# Designing a minibinder against a YdhG-like protein

The target was a YdhG-like domain-containing protein from Deinococcus peraridilitoris, possibly just one domain of it. Its site comprised a helix near the C-terminus, the long loop following it, and neighbouring strands and loops.

Target sequence: MTEDLSEVFERLRDVLEDETEELNVIHDEATKYEVRAGRVFFGSVVLRRTQVVFQLRALETRPELGEELPEPLRRRLQGKAEFVFKTLDDVQAHGLAELTRRAFDAYAREGEEVLRLAPGRSDTTPRPRKPRR

The starting binder had 73 residues: HEVRVERYEYEFEFKGKPYTLLMEIEEEEDEDEYEYEVEGEIEGEMTDEIRRIHDELVAFALIIYLRRRRRRQ

Co-folded model of the target and the binder:
């Protein structure tokens, strides 16, 4: 009865997790999975009463990402940045994975435009692990 | 296991005042897994407005670093 939505949730959670392994996991619960870049929201999967919602911040700031979607995935898009799924047949895992990769790249390009980071300030040295204060 | 540290310095202005953001990204390898932490510190007055800018700049630095790491593999 709620088993089908739990399966939809787990499928979508795996998609987001696979494409965001390096990001900070804020929630990893039976009904919510959320990742952030530092303290800034990146994406989430939330199990609700009648549907599962997959969300990416990048679609809110770069709506052109939503225009390049396969039609079945675009039909799932509600508002700016949320995709709604009710059955496993609704899930387009490969399309969502590609979208998530594109979202990651778009975010990085935005950062490069803002920061213009120079490579000469990096310090990469092997050292023992340090506890955080 | 090993800890790799990359440090960045970014200067900016907000409402006519200069600020310097010092950022540190730590990459830790533990049993074939990688963990990333990012931390920033503002030289200057930390207001709520500056905190928001700090958080966004730190997130950008992390995402750029991670994208570069993916490409090098």
């Amino acid at each position: 009865m709620t088993e089908d939505l739990s399966e939809v949730f787990e499928r979508l959670r795996d998609v987001l997790e696979d494409e965001t392994e390096e990001l900070n996991v804020i929630h990893d619960e039976a009904t919510k999975y959320e990742v952030r870049a530092g303290r800034v929201f990146f994406g989430s999967v939330v199990l609700r009463r009648t549907q599962v919602v997959f969300q990416l911040r990048a679609l809110e700031t770069r709506p052109e990402l939503g225009e390049e979607l396969p039609e079945p995935l675009r039909r799932r898009l509600q508002g700016k940045a949320e995709f709604v799924f009710k059955t496993l047949d609704d899930v387009q895992a490969h399309g969502l994975a590609e979208l998530t990769r594109r979202a990651f790249d778009a975010y990085a390009r935005e950062g490069e435009e803002v920061l213009r980071l120079a490579p000469g300030r990096s310090d990469t040295t092997p050292r023992p692990r340090k506890p955080r204060r | 296991h090993e800890v790799r540290v990359e440090r960045y310095e970014y200067e900016f202005e907000f409402k006519g005042k200069p600020y310097t953001l010092l950022m540190e990204i730590e990459e830790e390898e533990d049993e074939d897994e990688y963990e990333y932490e990012v931390e920033g510190e503002i030289e200057g007055e930390m207001t709520d407005e500056i905190r928001r800018i700090h958080d966004e700049l730190v997130a950008f630095a992390l995402i750029i670093y991670l994208r570069r790491r993916r490409r090098r593999q």

All structures and binding outcomes here were computed, and none was measured in an assay. Each round made one change to the best design so far and was judged against it.

## The helix face and the strands

In round 1, F60L gave a far poorer predicted binder. On the binder's helix, F60 had rested against the target's Y107, E110, G111, V114 and L115. Leucine no longer reached V114 or L115, and the binder's Y10 lost its hydrogen bond to the V114 backbone. A broad ring probably covered this surface better than a branched chain.

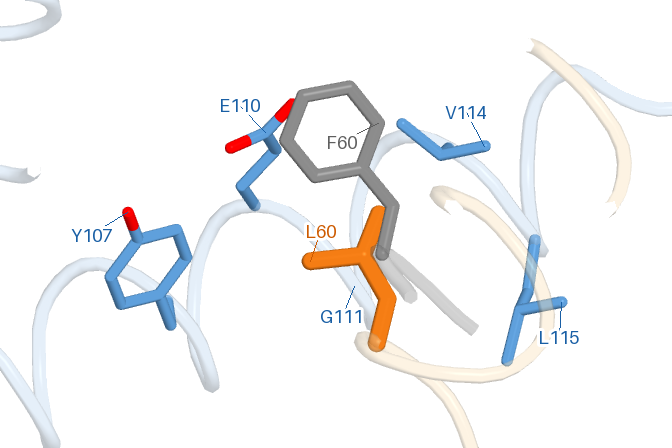
F60L, with the old side chain in gray, the new one in orange, and target residues Y107, E110, G111, V114 and L115 in blue. Here and below, any dashes link polar atoms that lie close in one sampled model; the text goes by what most predictions agree on, which may be fewer bonds.

Round 2 tried V5K in the binder's first strand, and predicted binding stayed about level. Valine had only grazed the target's loop. Lysine lay against the target's R127 and formed a backbone hydrogen bond with D123, a bond that needs no particular side chain.

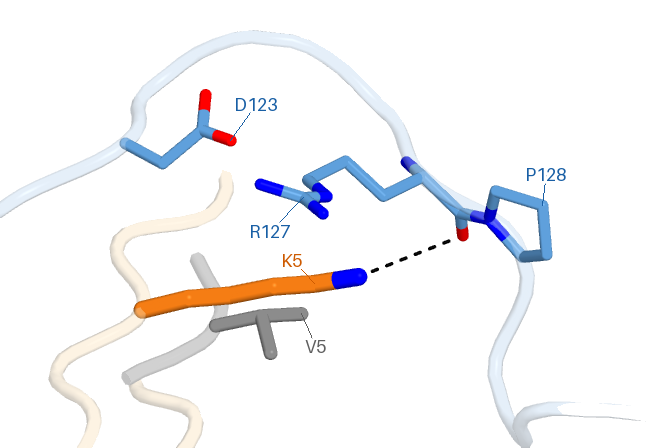
V5K beside target residues D123, R127 and P128.

E28Y, in round 3, was expected neither to help nor to hurt. Neither residue at this second-strand position kept in touch with the target, although the binder shifted and traded contacts elsewhere.

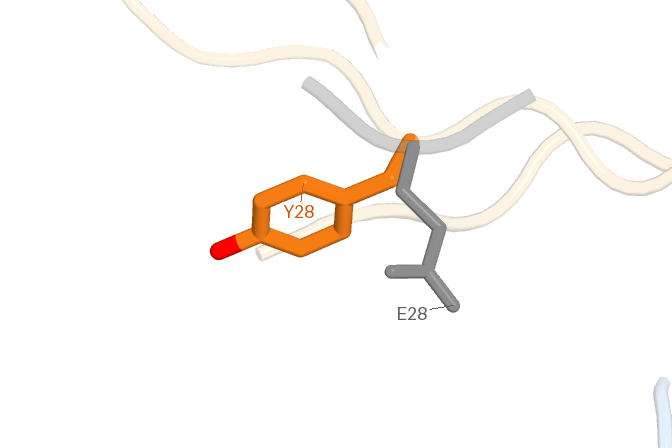
E28Y, with the old binder laid onto the new pose and no target residue near enough to draw.

Round 4 brought F60S, which was expected to hurt. Serine stayed against the target's Y107 and hydrogen-bonded to E110, but gave up G111, V114 and L115. One polar bond apparently could not replace the ring's nonpolar coverage.

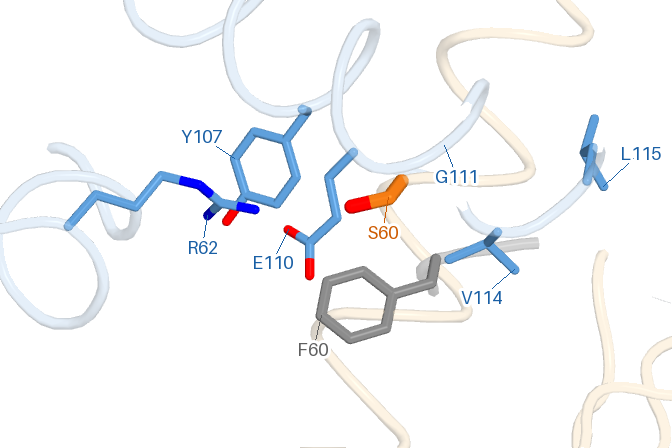
F60S among target residues Y107, E110, G111, V114 and L115.

With E26R in round 5, predicted binding hardly moved. The change reversed a charge on the binder's second strand, but neither side chain had a lasting partner on the target.

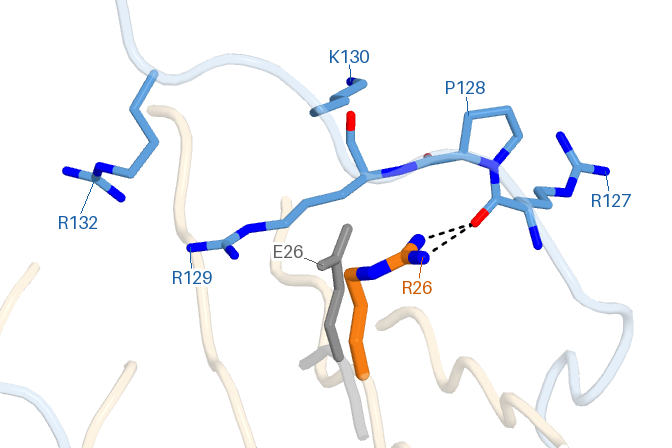
E26R near target residues R127, R129, K130 and R132.

F60K made a poorer predicted binder in round 6. Lysine formed a salt bridge with the target's E110, but came close to the target's positively charged R62. Like leucine and serine, it missed V114 and L115, which suggested that shape mattered more here than charge pairing.

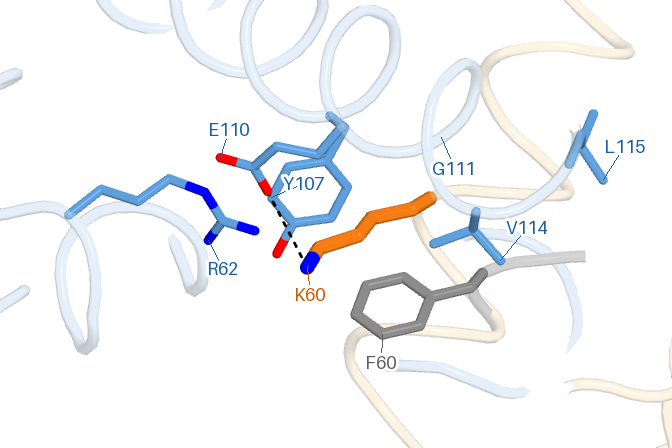
F60K with target residues R62, Y107, E110, V114 and L115.

## Along the binder's helix

Round 7 introduced I63M and produced a better predicted binder. Isoleucine, in the binder's helix, had touched the target's F104, Y107 and A108. Methionine kept these and also reached A37 and F42 on the target's strands. Its longer, flexible side chain probably filled the hydrophobic space between helix and strands more completely. I63M was carried forward in the best design so far.

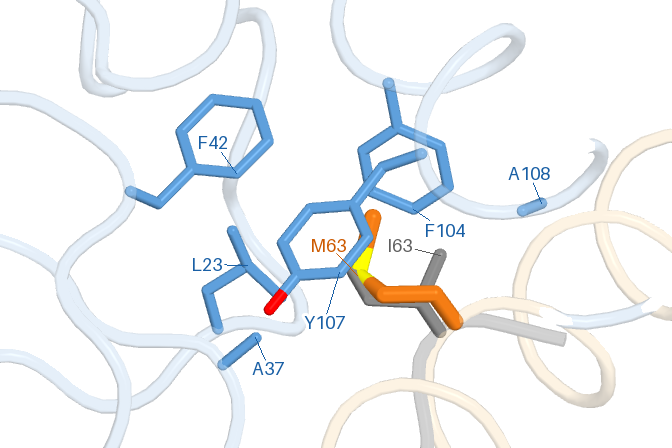
I63M among target residues A37, F42, F104, Y107 and A108.

A59W, in round 8, was expected to hurt badly. The binder's alanine had sat against the target's A37 and V40. Tryptophan kept both and added Y107, but the binder moved, and its first strand exchanged a backbone bond to the target's D123 for bonds to R116 and A118. The large ring may have been too bulky for this spot.

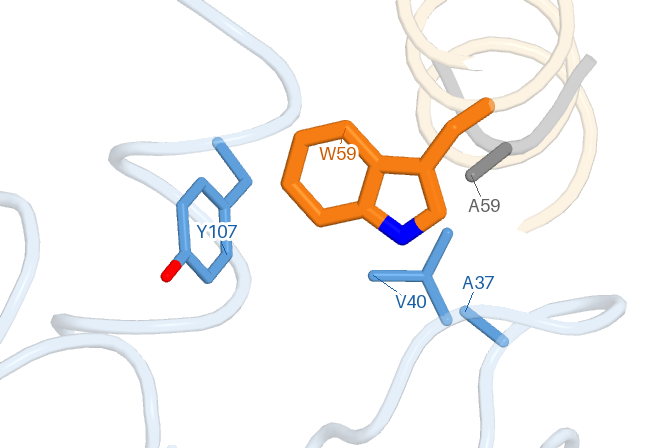
A59W against target residues A37, V40 and Y107.

In round 9, F60H yielded a poorer predicted binder. Histidine held the target's Y107, E110 and G111, but its smaller, more polar ring fell short of V114 and L115. Every replacement for F60 had lost these contacts, a plausible shared cause, though the contacts did not clearly explain why leucine fared worst.

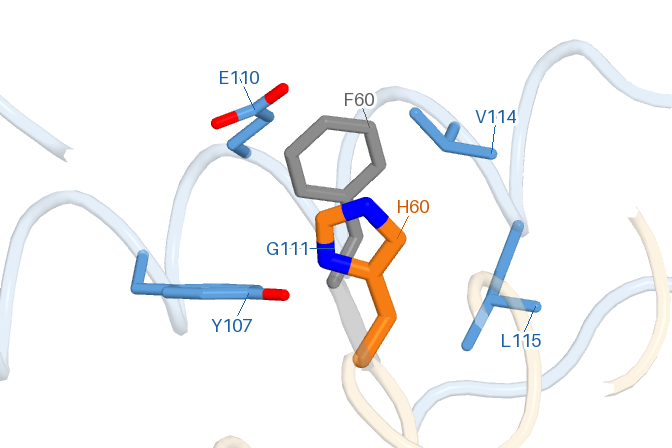
F60H with target residues Y107, E110, G111, V114 and L115.

L66R left predicted binding much the same in round 10. Leucine, further along the binder's helix, had leaned on the target's E22 and F104, whereas arginine found no stable partner. The binder shifted and rearranged its first-strand contacts, which may have offset the loss.

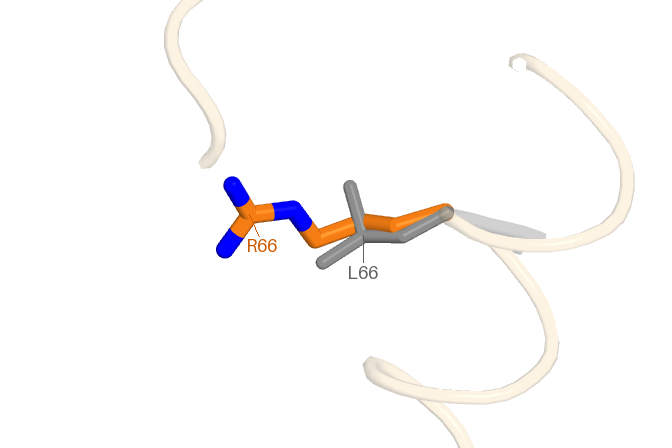
L66R, with the old binder laid onto the new pose and no target residue within drawing range.

## The strands and the interface rim

Round 11 tested E41Y, with little effect on predicted binding. This position on the binder's third strand had no consistent target contact before or after, leaving the new ring nothing to grip.

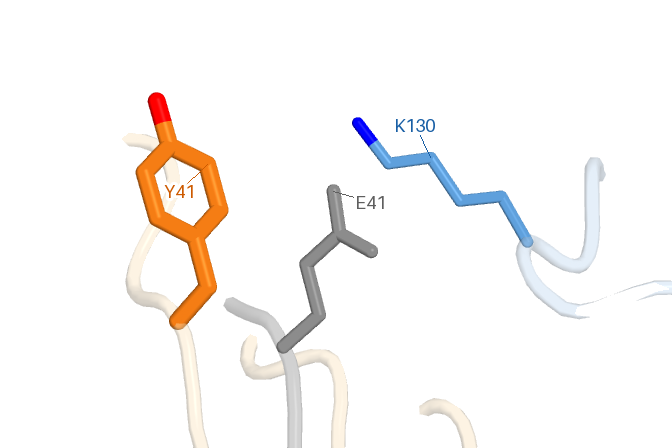
E41Y near target residue K130.

R4H, in round 12, gave a comparable predicted binder. Arginine in the binder's first strand had hydrogen-bonded to the target's S122, and histidine bonded to T124 instead. This looked like an even trade between hydroxyl-bearing partners.

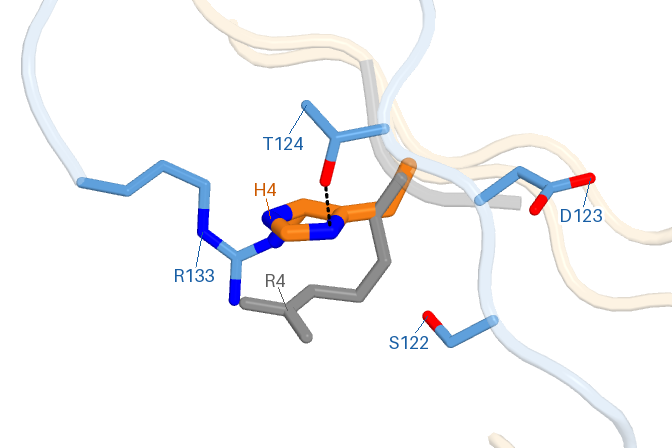
R4H beside target residues S122, D123 and T124.

In round 13, R67Y was expected to make little difference. Both residues, near the end of the binder's helix, touched the target's D105 and A108. Tyrosine gave up a salt bridge with D105, but replaced a like-charge approach to R109 with a hydrogen bond. Loss and gain perhaps cancelled.

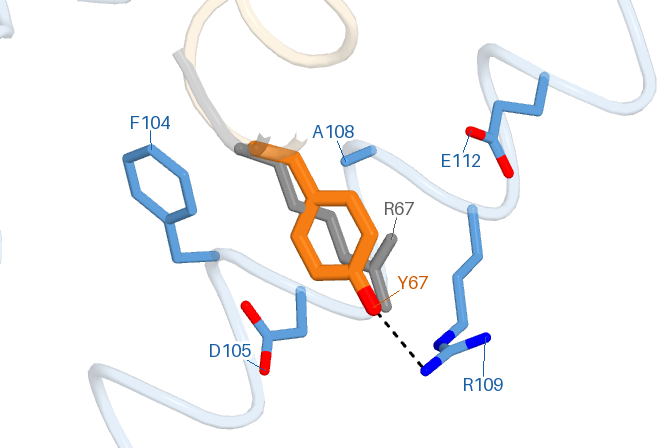
R67Y with target residues D105, A108, R109 and E112.

Round 14 made the change R7L, and the result was a better predicted binder. Arginine in the binder's first strand had formed a salt bridge with the target's D123, while leucine merely brushed R129. The binder shifted: its V5 lost a backbone bond to D123, and its E9 gained one to the target's A118 while settling against A118 and R121.

Removing the salt bridge may have freed the strand to lie better along the loop. However, a similar backbone exchange had accompanied A59W, so that exchange alone did not guarantee a gain. R7L joined I63M in the best design so far.

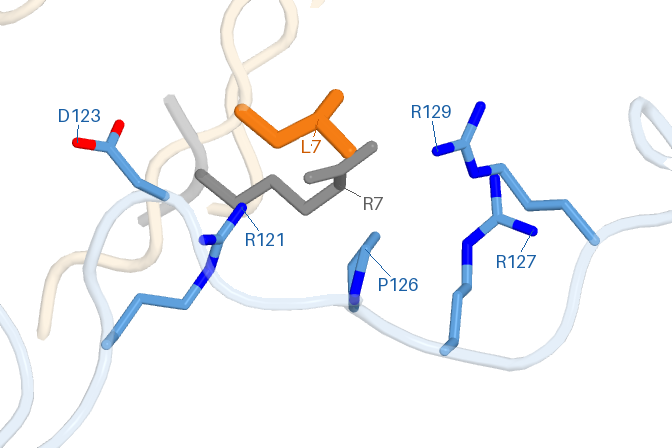
R7L near target residues R121, D123, R127 and R129.

Predicted binding was essentially unchanged by V3I in round 15. Valine, near the start of the binder's first strand, had no regular target contact. Isoleucine reached the target's R129, but this peripheral touch seemed to add little.

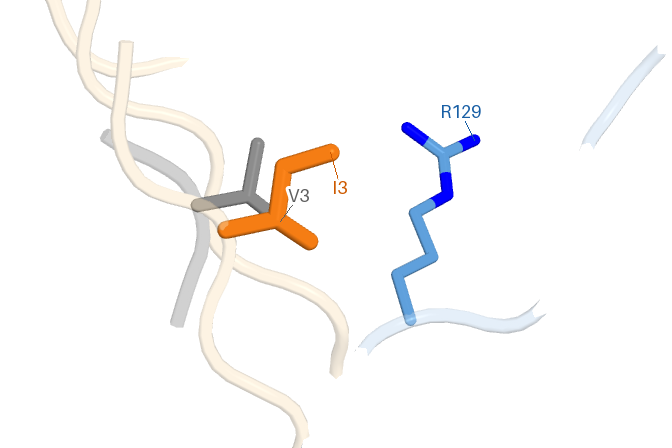
V3I beside target residue R129.

A61G, in round 16, was expected to hurt. Both residues only skimmed the target's L115, so direct contact did not explain the result. The binder moved, its E9 lost packing against the target's A118 and R121, and its Y10 left L117. Glycine tends to destabilize helices and may have loosened this one.

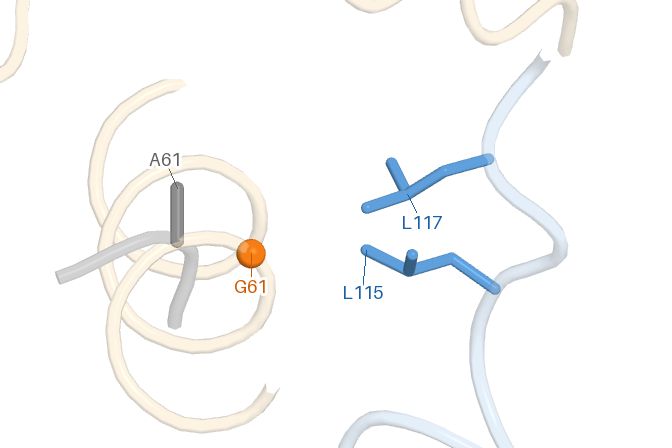
A61G near target residues L115 and L117.

## The interface as a whole

The best design overall combined I63M and R7L. It was a better predicted binder than the start, with a confidently modelled interface.

Its sequence was: HEVRVELYEYEFEFKGKPYTLLMEIEEEEDEDEYEYEVEGEIEGEMTDEIRRIHDELVAFALMIYLRRRRRRQ

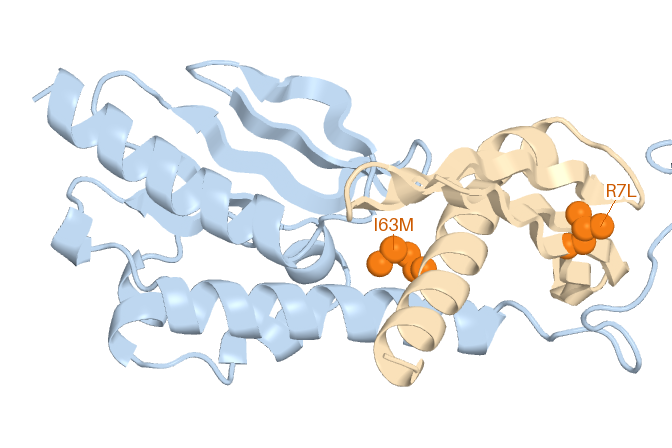
The whole final complex, with the target in pale blue, the binder in pale orange and side chains differing from the start as orange spheres.

The predictions favored a hydrophobic helix face on the binder: phenylalanine at 60 over the target's Y107 to V114, methionine at 63 reaching F42 and F104, and a small residue at 59 against A37 and V40. In the model, the binder's R67 and R70 bordered this face, with salt bridges from R67 to the target's D105 and E112 and from R70 to E22.

Along the target's loop, the predictions favored leucine over arginine at binder position 7. In that pose, the binder's E9 and E11 paired with the backbone of the target's A118 and R116, while its aromatic Y8, Y10 and F12 covered V114 to L117.

The single changes tried at binder positions 3, 4, 5, 26, 28, 41, 66 and 67 made little predicted difference. The choices to avoid, by these predictions, were tryptophan at 59, glycine at 61, and smaller, polar or charged substitutes for F60.